Client: What is the target, and where does the binder sit?

Consultant: It is a Knr4/Smi1-like domain-containing protein from Bacillales. The site combines strands, loops and a helix near the C-terminus, with aromatic side chains among many acidic ones.

Client: Here is the target sequence: MNQKEMSEFIQFNSEINDFTGGVSDEIIKEVEKALKVKFPDSYIWFLENYGSGGLFGVDILGCGKSATPSVVTNTERFRNIGLPTQYVVVENCEEFVYCLDTENLIDAECVVVSWDRIDGYSGKRADNFYEFLTNRLLDAKENWDEDF

And here is the starting design, a 66-residue minibinder: ETVLEKIERVLAKAERLYRAATEGGGTVAGRQAFAIKVRQFNAFARKNPDSLDERRYEQFIAERVQ

Here is the predicted structure of the unmutated complex.
């Protein structure tokens, strides 16, 4: 999906509490400072428009209603157990996490990888967060429609 | 299909993913597939609280998360 198609997809499928709502650039810069990273443009887009949340069992960490943003809390928790400091946790799947690898942004983007408590790095999932979110939501919707 | 039958079918699917993850020596792919399915079931349950047999669901999770 392109960006317009994704926005329409989310609007069509979302309910009032599925997303916490977008946040200001000031908040995003504070989060970047707290984590000591620079976010890719695609993740900034998500934070600005949606904050945190998701559909069909996908739950993207970000900036919600809590005093401390969920992306900060989760990233710091995993850093304490060995997560590389350039990784930003964007979805916590319990046994593993999906992360932005912010080491070197290319064209203001970075890859999305999976990281497992037992095995560490467990593969590249997407070339950027936008592709990751598109694939994650479409796959989740298909499985949701099949099962429920 | 009744709501109860749907719940049983999805739990059976999650059981198959769990067996694949554990009987194959706990492959990375197997563990990740099981984790994703459990999260999706939890999201469904939260949106359909009257449809969940709470005791059966809690037992299923307790047997696999530990």
């Amino acid at each position: 999906m392109n960006q317009k198609e994704m926005s329409e997809f989310i609007q069509f499928n979302s309910e009032i509490n599925d997303f916490t709502g977008g946040v200001s650039d000031e908040i995003i810069k504070e989060v970047e400072k707290a984590l000591k990273v620079k976010f890719p443009d695609s993740y900034i887009w998500f934070l600005e428009n949606y904050g945190s949340g998701g559909l069909f069992g996908v739950d993207i960490l970000g900036c919600g209603k809590s005093a401390t943003p969920s992306v900060v809390t989760n990233t710091e928790r995993f850093r304490n157990i060995g997560l590389p400091t350039q990784y930003v946790v964007v979805e916590n799947c319990e046994e593993f996490v999906y992360c932005l690898d912010t080491e070197n942004l290319i064209d203001a983007e970075c890859v999305v990888v999976s990281w497992d408590r037992i095995d560490g790095y467990s593969g590249k999932r997407a070339d950027n967060f936008y592709e990751f979110l598109t694939n994650r939501l479409l796959d989740a919707k298909e499985n949701w429609d099949e099962d429920f | 299909e009744t709501v109860l039958e749907k719940i049983e079918r999805v739990l059976a699917k999650a059981e198959r993913l769990y067996r694949a993850a554990t009987e194959g020596g706990g492959t990375v792919a197997g563990r990740q597939a099981f984790a994703i399915k459990v999260r999706q079931f939890n999201a469904f349950a939260r949106k359909n609280p009257d449809s969940l047999d709470e005791r059966r669901y809690e037992q299923f999770i307790a047997e696999r998360v530990q």

How are its variants judged?

Consultant: All structures and outcomes come from computational prediction, not measurement. Each variant is built on and compared with the best design so far, the current lead.

Client: What does Arg39Gln do? On binder helix 2, Arg39 forms a salt bridge with target Glu91, hydrogen-bonds to the Asn92 backbone, touches Cys93 and lies near Arg136.

Consultant: It is predicted to bind better and becomes the current lead. Gln39 still touches target Cys93 and hydrogen-bonds to Glu91, Arg136 and the Gly57 backbone. A neutral amide probably helps by replacing repulsion from Arg136 with a hydrogen bond.

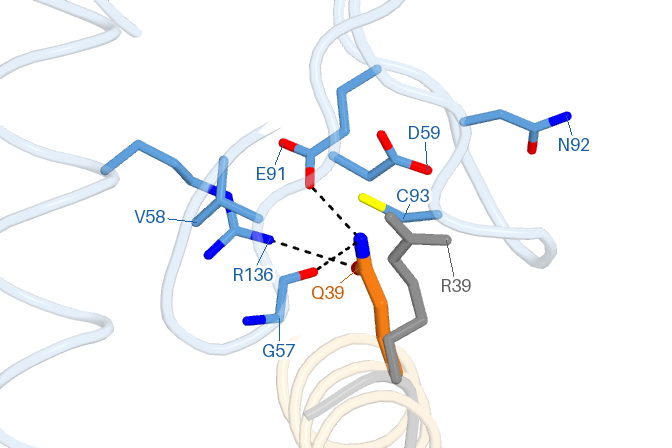
Arg39Gln near target Gly57, Glu91, Cys93 and Arg136, with the old side chain gray, the new one orange and target residues blue. Dashes in these pictures mark polar contacts in a single prediction; the discussion ignores those that don't recur across predictions.

Client: And Asn42Arg? This helix 2 asparagine has no stable partner on the target.

Consultant: Predicted binding is unchanged, so Asn42 stays. Arg42 pairs with target Glu94, but binder Lys6 and Arg9 lose their hydrogen bonds to the target's tail. The gains and losses may cancel.

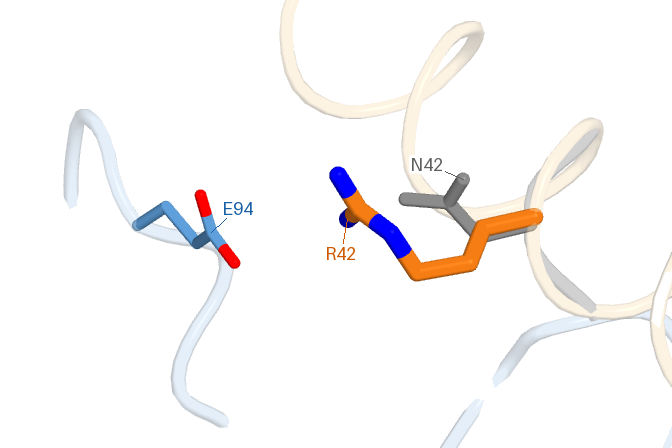
Asn42Arg beside target Glu94.

Client: What about Arg9Met/Ile36Phe/Gln39Phe? Arg9, on helix 1, contacts target Asp147. On helix 2, Ile36 rests against target Phe96, and Gln39 bonds to target Gly57, Glu91 and Arg136.

Consultant: This variant scores below the current lead. Met9 has no lasting contact, Phe36 shifts toward target Gly57, Val58, Arg136 and Ala140, and Phe39 lies against target Cys93 and Glu94. Losing the glutamine's hydrogen bonds is a plausible cost, though the edits cannot be separated.

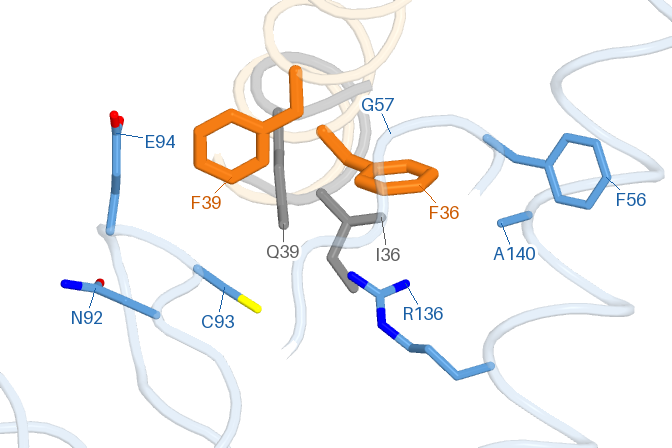
Gln39Phe and Ile36Phe among target Gly57, Cys93, Glu94, Arg136 and Ala140.

Client: How does Phe44Tyr fare? The helix 2 phenylalanine sits against target Trp144 and Phe148.

Consultant: It comes out level in the prediction and is not kept. Tyrosine meets the same rings, and its hydroxyl appears to add nothing.

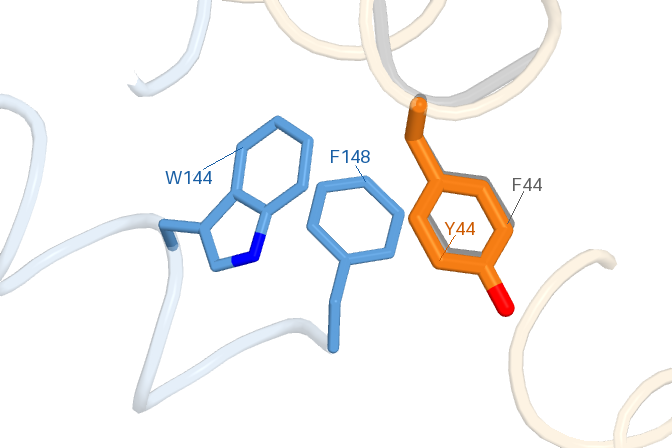
Phe44Tyr with target Trp144 and Phe148.

Client: And Ile36Met, where the isoleucine touches target Phe96?

Consultant: It scores about the same, so Ile36 stays. Methionine leaves target Phe96 and only grazes Arg136, suggesting that this position need not touch Phe96.

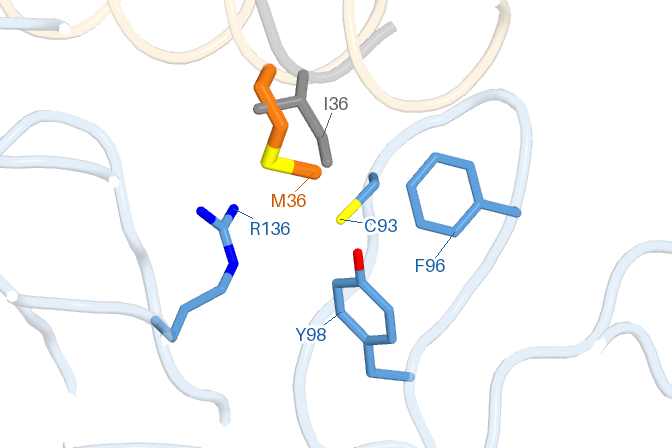
Ile36Met near target Cys93, Phe96, Tyr98 and Arg136.

Client: What of Phe44Trp, which enlarges the ring facing target Trp144 and Phe148?

Consultant: Predicted binding is unchanged, and Phe44 remains. Tryptophan keeps the same partners, so phenylalanine probably supplies enough aromatic surface already.

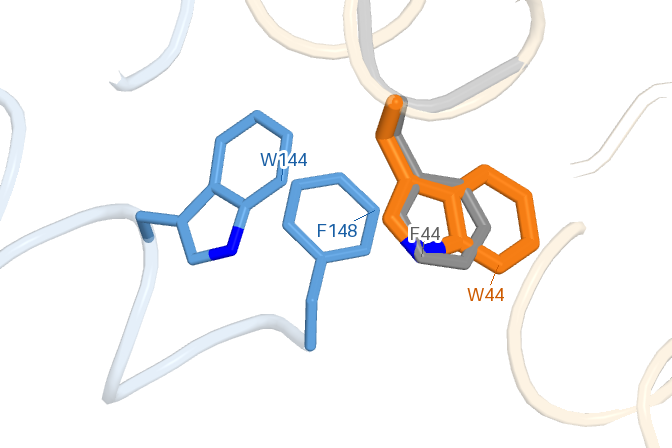
Phe44Trp with target Trp144 and Phe148.

Client: How about Lys13Tyr/Ile36Tyr/Phe44Leu? Lys13, on helix 1, forms salt bridges with target Glu146 and Asp147. Ile36 meets target Phe96, and Phe44 meets target Trp144 and Phe148.

Consultant: The combination is predicted to bind worse. Tyr36 touches target Phe96 and Arg136 and hydrogen-bonds to Tyr98, but Tyr13 merely brushes target Asp147, and Leu44 loses target Trp144. The missing salt bridges, the reduced aromatic packing or both could be responsible.

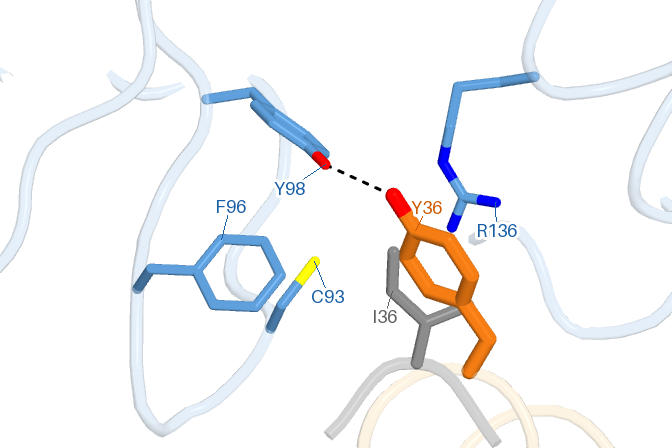
Ile36Tyr among target Cys93, Phe96, Tyr98 and Arg136.

Client: And Phe41Leu? This helix 2 ring makes only glancing contact with target Phe148.

Consultant: Predicted binding is improved, and this becomes the current lead. Leu41 touches target Phe148 just as lightly, while binder Gln40 loses its packing against target Asn143 and Phe148. The contacts do not explain the gain.

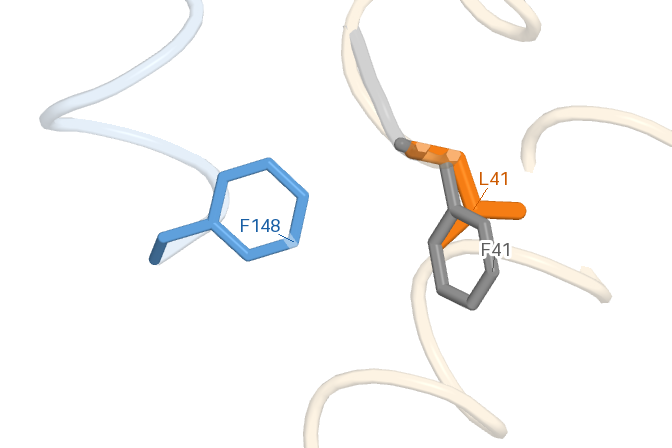
Phe41Leu beside target Phe148.

Client: What does Arg31Asn/Gln32Met/Gln40Leu do on helix 2? Arg31 pairs with target Asp116 and Asp119. Gln32 touches target Phe96 and hydrogen-bonds to Ser114, Ser122 and Arg125. Gln40 bonds to the backbone of target Phe56 and Ala140 and leans on Trp144.

Consultant: It comes out far behind in the prediction. Asn31 has no steady partner. Met32 packs against target Phe96, Tyr98 and Arg125, and Leu40 against target Asn143, Trp144, Asp147 and Phe148. Nonpolar contact apparently cannot replace the lost salt bridges and hydrogen bonds, although no single edit can be blamed.

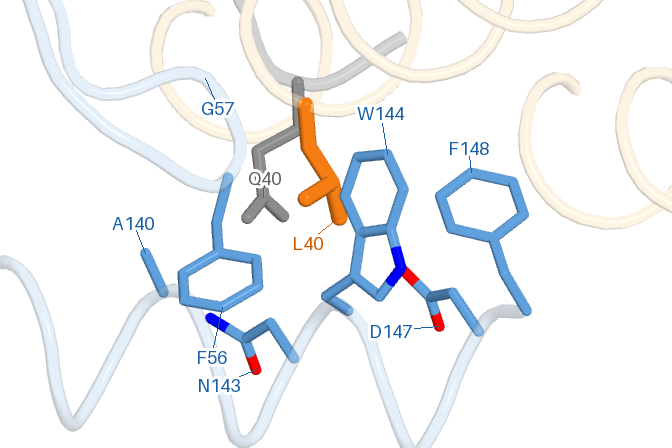
Gln40Leu among target Phe56, Ala140, Asn143, Trp144, Asp147 and Phe148.

Client: And Ile36Leu, which moves the branch in the side chain touching target Phe96?

Consultant: It is predicted to stabilize the complex and is carried forward. Leu36 trades target Phe96 for Ala140 and Asn143, while binder Gln32 gains target Tyr98 and loses its bond to Ser122. Leucine's shape may suit the target helix in this background.

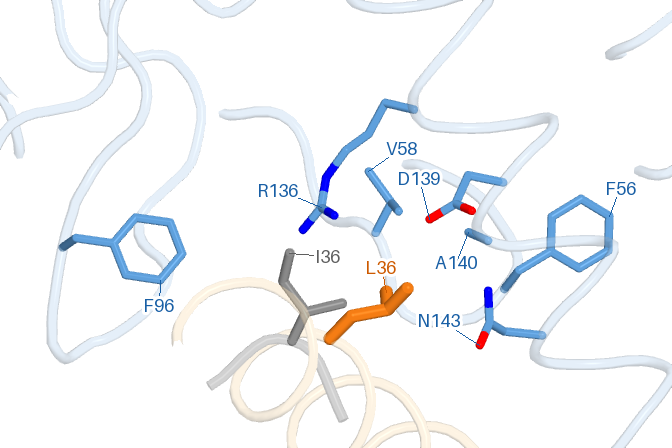
Ile36Leu near target Phe96, Arg136, Ala140 and Asn143.

Client: What about Gln40Arg alone? The glutamine bonds to the target backbone at Phe56 and Ala140, beside Trp144.

Consultant: Predicted binding is greatly reduced. Arg40 touches target Asn143 and Trp144 and forms a salt bridge with Asp147, but the backbone bonds disappear, and binder Lys13 loses its bridge to target Glu146. A complementary charge seems a poor substitute for an amide that fits the backbone.

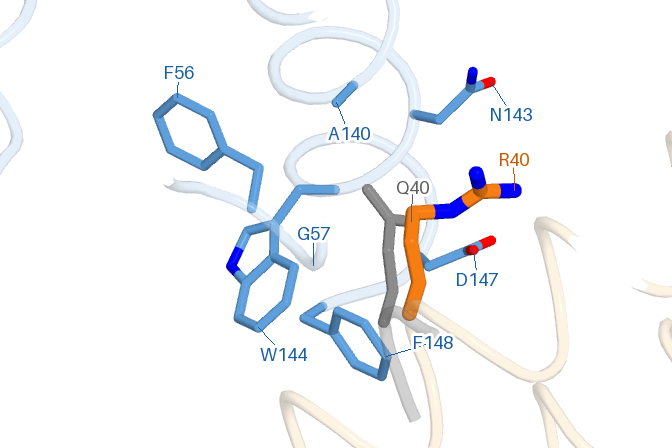
Gln40Arg among target Phe56, Ala140, Asn143, Trp144 and Asp147.

Client: How does Ala35Ile/Leu36Arg/Phe44Asp fare? Along helix 2, Ala35 touches target Phe96, Leu36 target Ala140 and Asn143, and Phe44 target Trp144 and Phe148.

Consultant: It scores far below the current lead. The binder cannot be placed reliably, so its new contacts are unknown. Crowding at position 35 or charges at formerly nonpolar contacts could contribute, but that is conjecture.

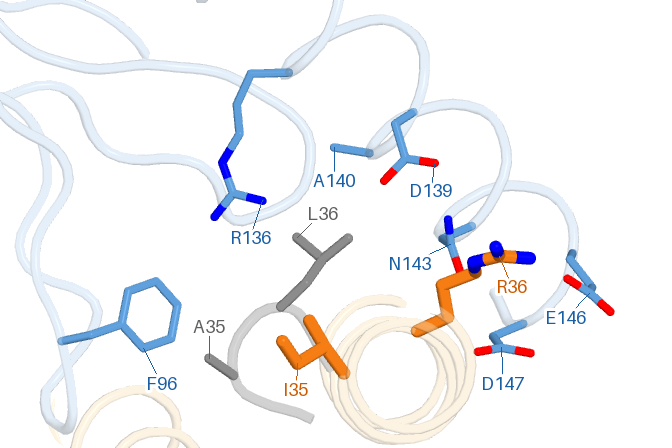
Leu36Arg and Ala35Ile, laid onto the earlier design's pose, near target Phe96, Arg136, Ala140 and Asn143.

Client: And Phe44Tyr on this lead, where Phe44 still meets target Trp144 and Phe148?

Consultant: Again predicted binding is unchanged, and Phe44 stays. Tyrosine retains those partners, supporting the idea that the aromatic rings are interchangeable here.

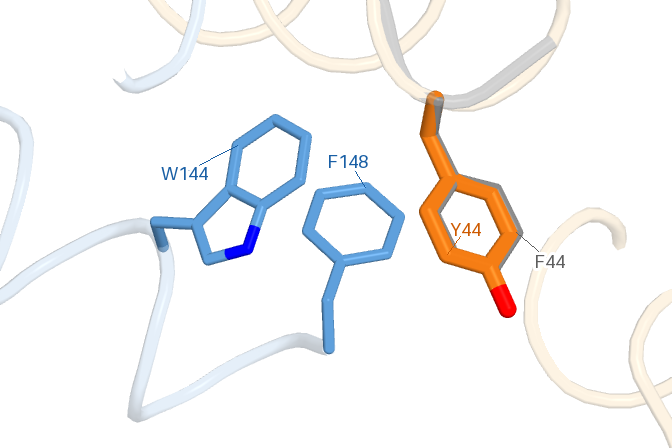
Phe44Tyr beside target Trp144 and Phe148.

Client: What about Leu36Ile/Asp50Gly/Asp53Glu? Leu36 contacts target Ala140 and Asn143. Binder Asp50, in a loop, and Asp53, on helix 3, have no regular target contact.

Consultant: The variant comes out ahead in the prediction, and all three edits are kept. Ile36 returns to target Phe96, while Gly50 and Glu53 stay off the interface. Binder Arg9 gains a bond to the target Glu146 backbone, and binder Gln32 regains target Ser122. Since leucine scores above isoleucine in the earlier comparison, the other edits may help indirectly, perhaps through loop geometry or helix stability, but none is isolated.

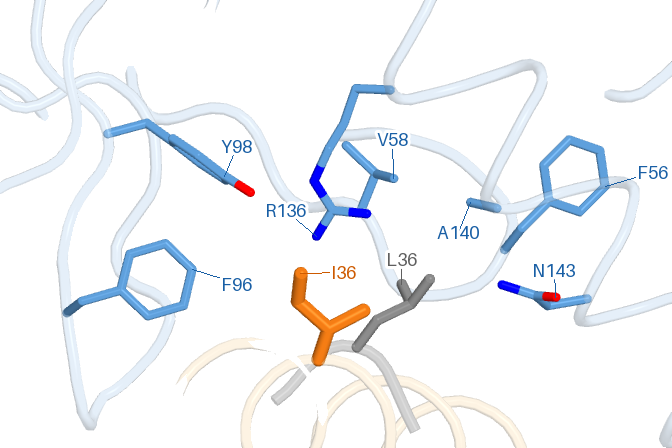
Leu36Ile near target Phe96, Tyr98, Ala140 and Asn143.

Client: And Gln40Phe, replacing the amide that bonds to target Phe56 and Ala140 and touches Trp144?

Consultant: It is predicted to destabilize the complex. Phe40 lies against target Phe56, Ala140 and Asn143 but cannot make those hydrogen bonds. As with arginine, their loss is the likely cost.

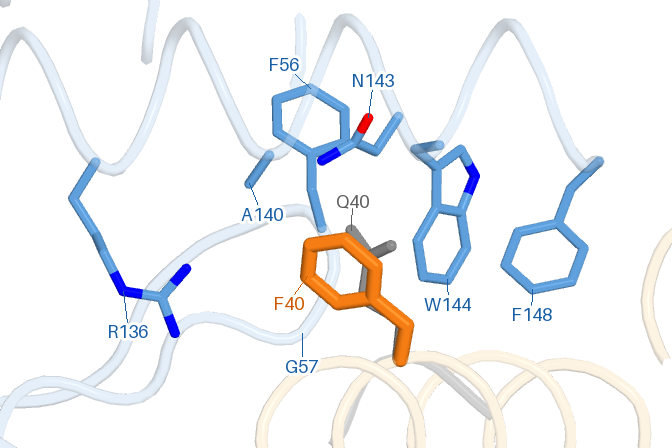
Gln40Phe among target Phe56, Ala140, Asn143 and Trp144.

Client: What does Leu41Met do? In the current lead, Leu41 rests against target Phe148.

Consultant: It scores about the same, so Leu41 remains. Methionine only skims that ring, suggesting that close packing here contributes little.

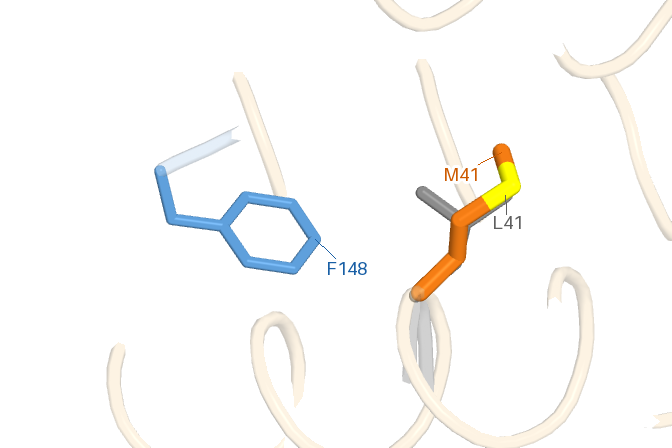
Leu41Met beside target Phe148.

Client: Which design is best overall?

Consultant: The one carrying Arg39Gln/Phe41Leu/Asp50Gly/Asp53Glu, with position 36 back at isoleucine. It is predicted to bind far better than the start, with a confidently modelled interface.

Its sequence is: ETVLEKIERVLAKAERLYRAATEGGGTVAGRQAFAIKVQQLNAFARKNPGSLEERRYEQFIAERVQ

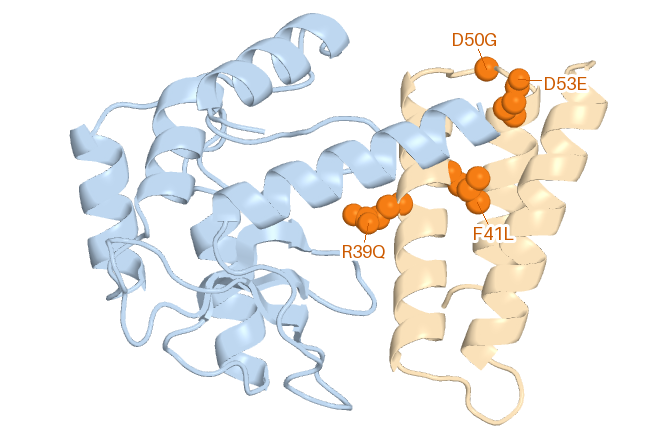
The whole final complex, with the target pale blue, the binder pale orange and side chains that differ from the start as orange spheres.

Client: So what does this target want from a binder?

Consultant: The predictions favor an interface centered on binder helix 2, with well-placed neutral amides. Gln40 reaches the target backbone at Phe56 and Ala140, and every variant replacing it scores lower. Gln39 suits the oppositely charged target residues Glu91 and Arg136.

Around these, they favor isoleucine or leucine at binder position 36, leucine or methionine at 41, and an aromatic ring at 44 against target Trp144 and Phe148. The best design also keeps Lys13 by target Glu146 and Asp147, Arg31 by target Asp119, Gln32 by target Ser122 and Arg125, and a small Ala35 against target Phe96. The evidence for those, as for binder Gly50 and Glu53, comes only from combined edits.

The predictions disfavor arginine at 39 or 40, phenylalanine at 41 and, less certainly, charges at 36 and 44. Above all, they argue against trading the central hydrogen bonds for hydrophobic bulk.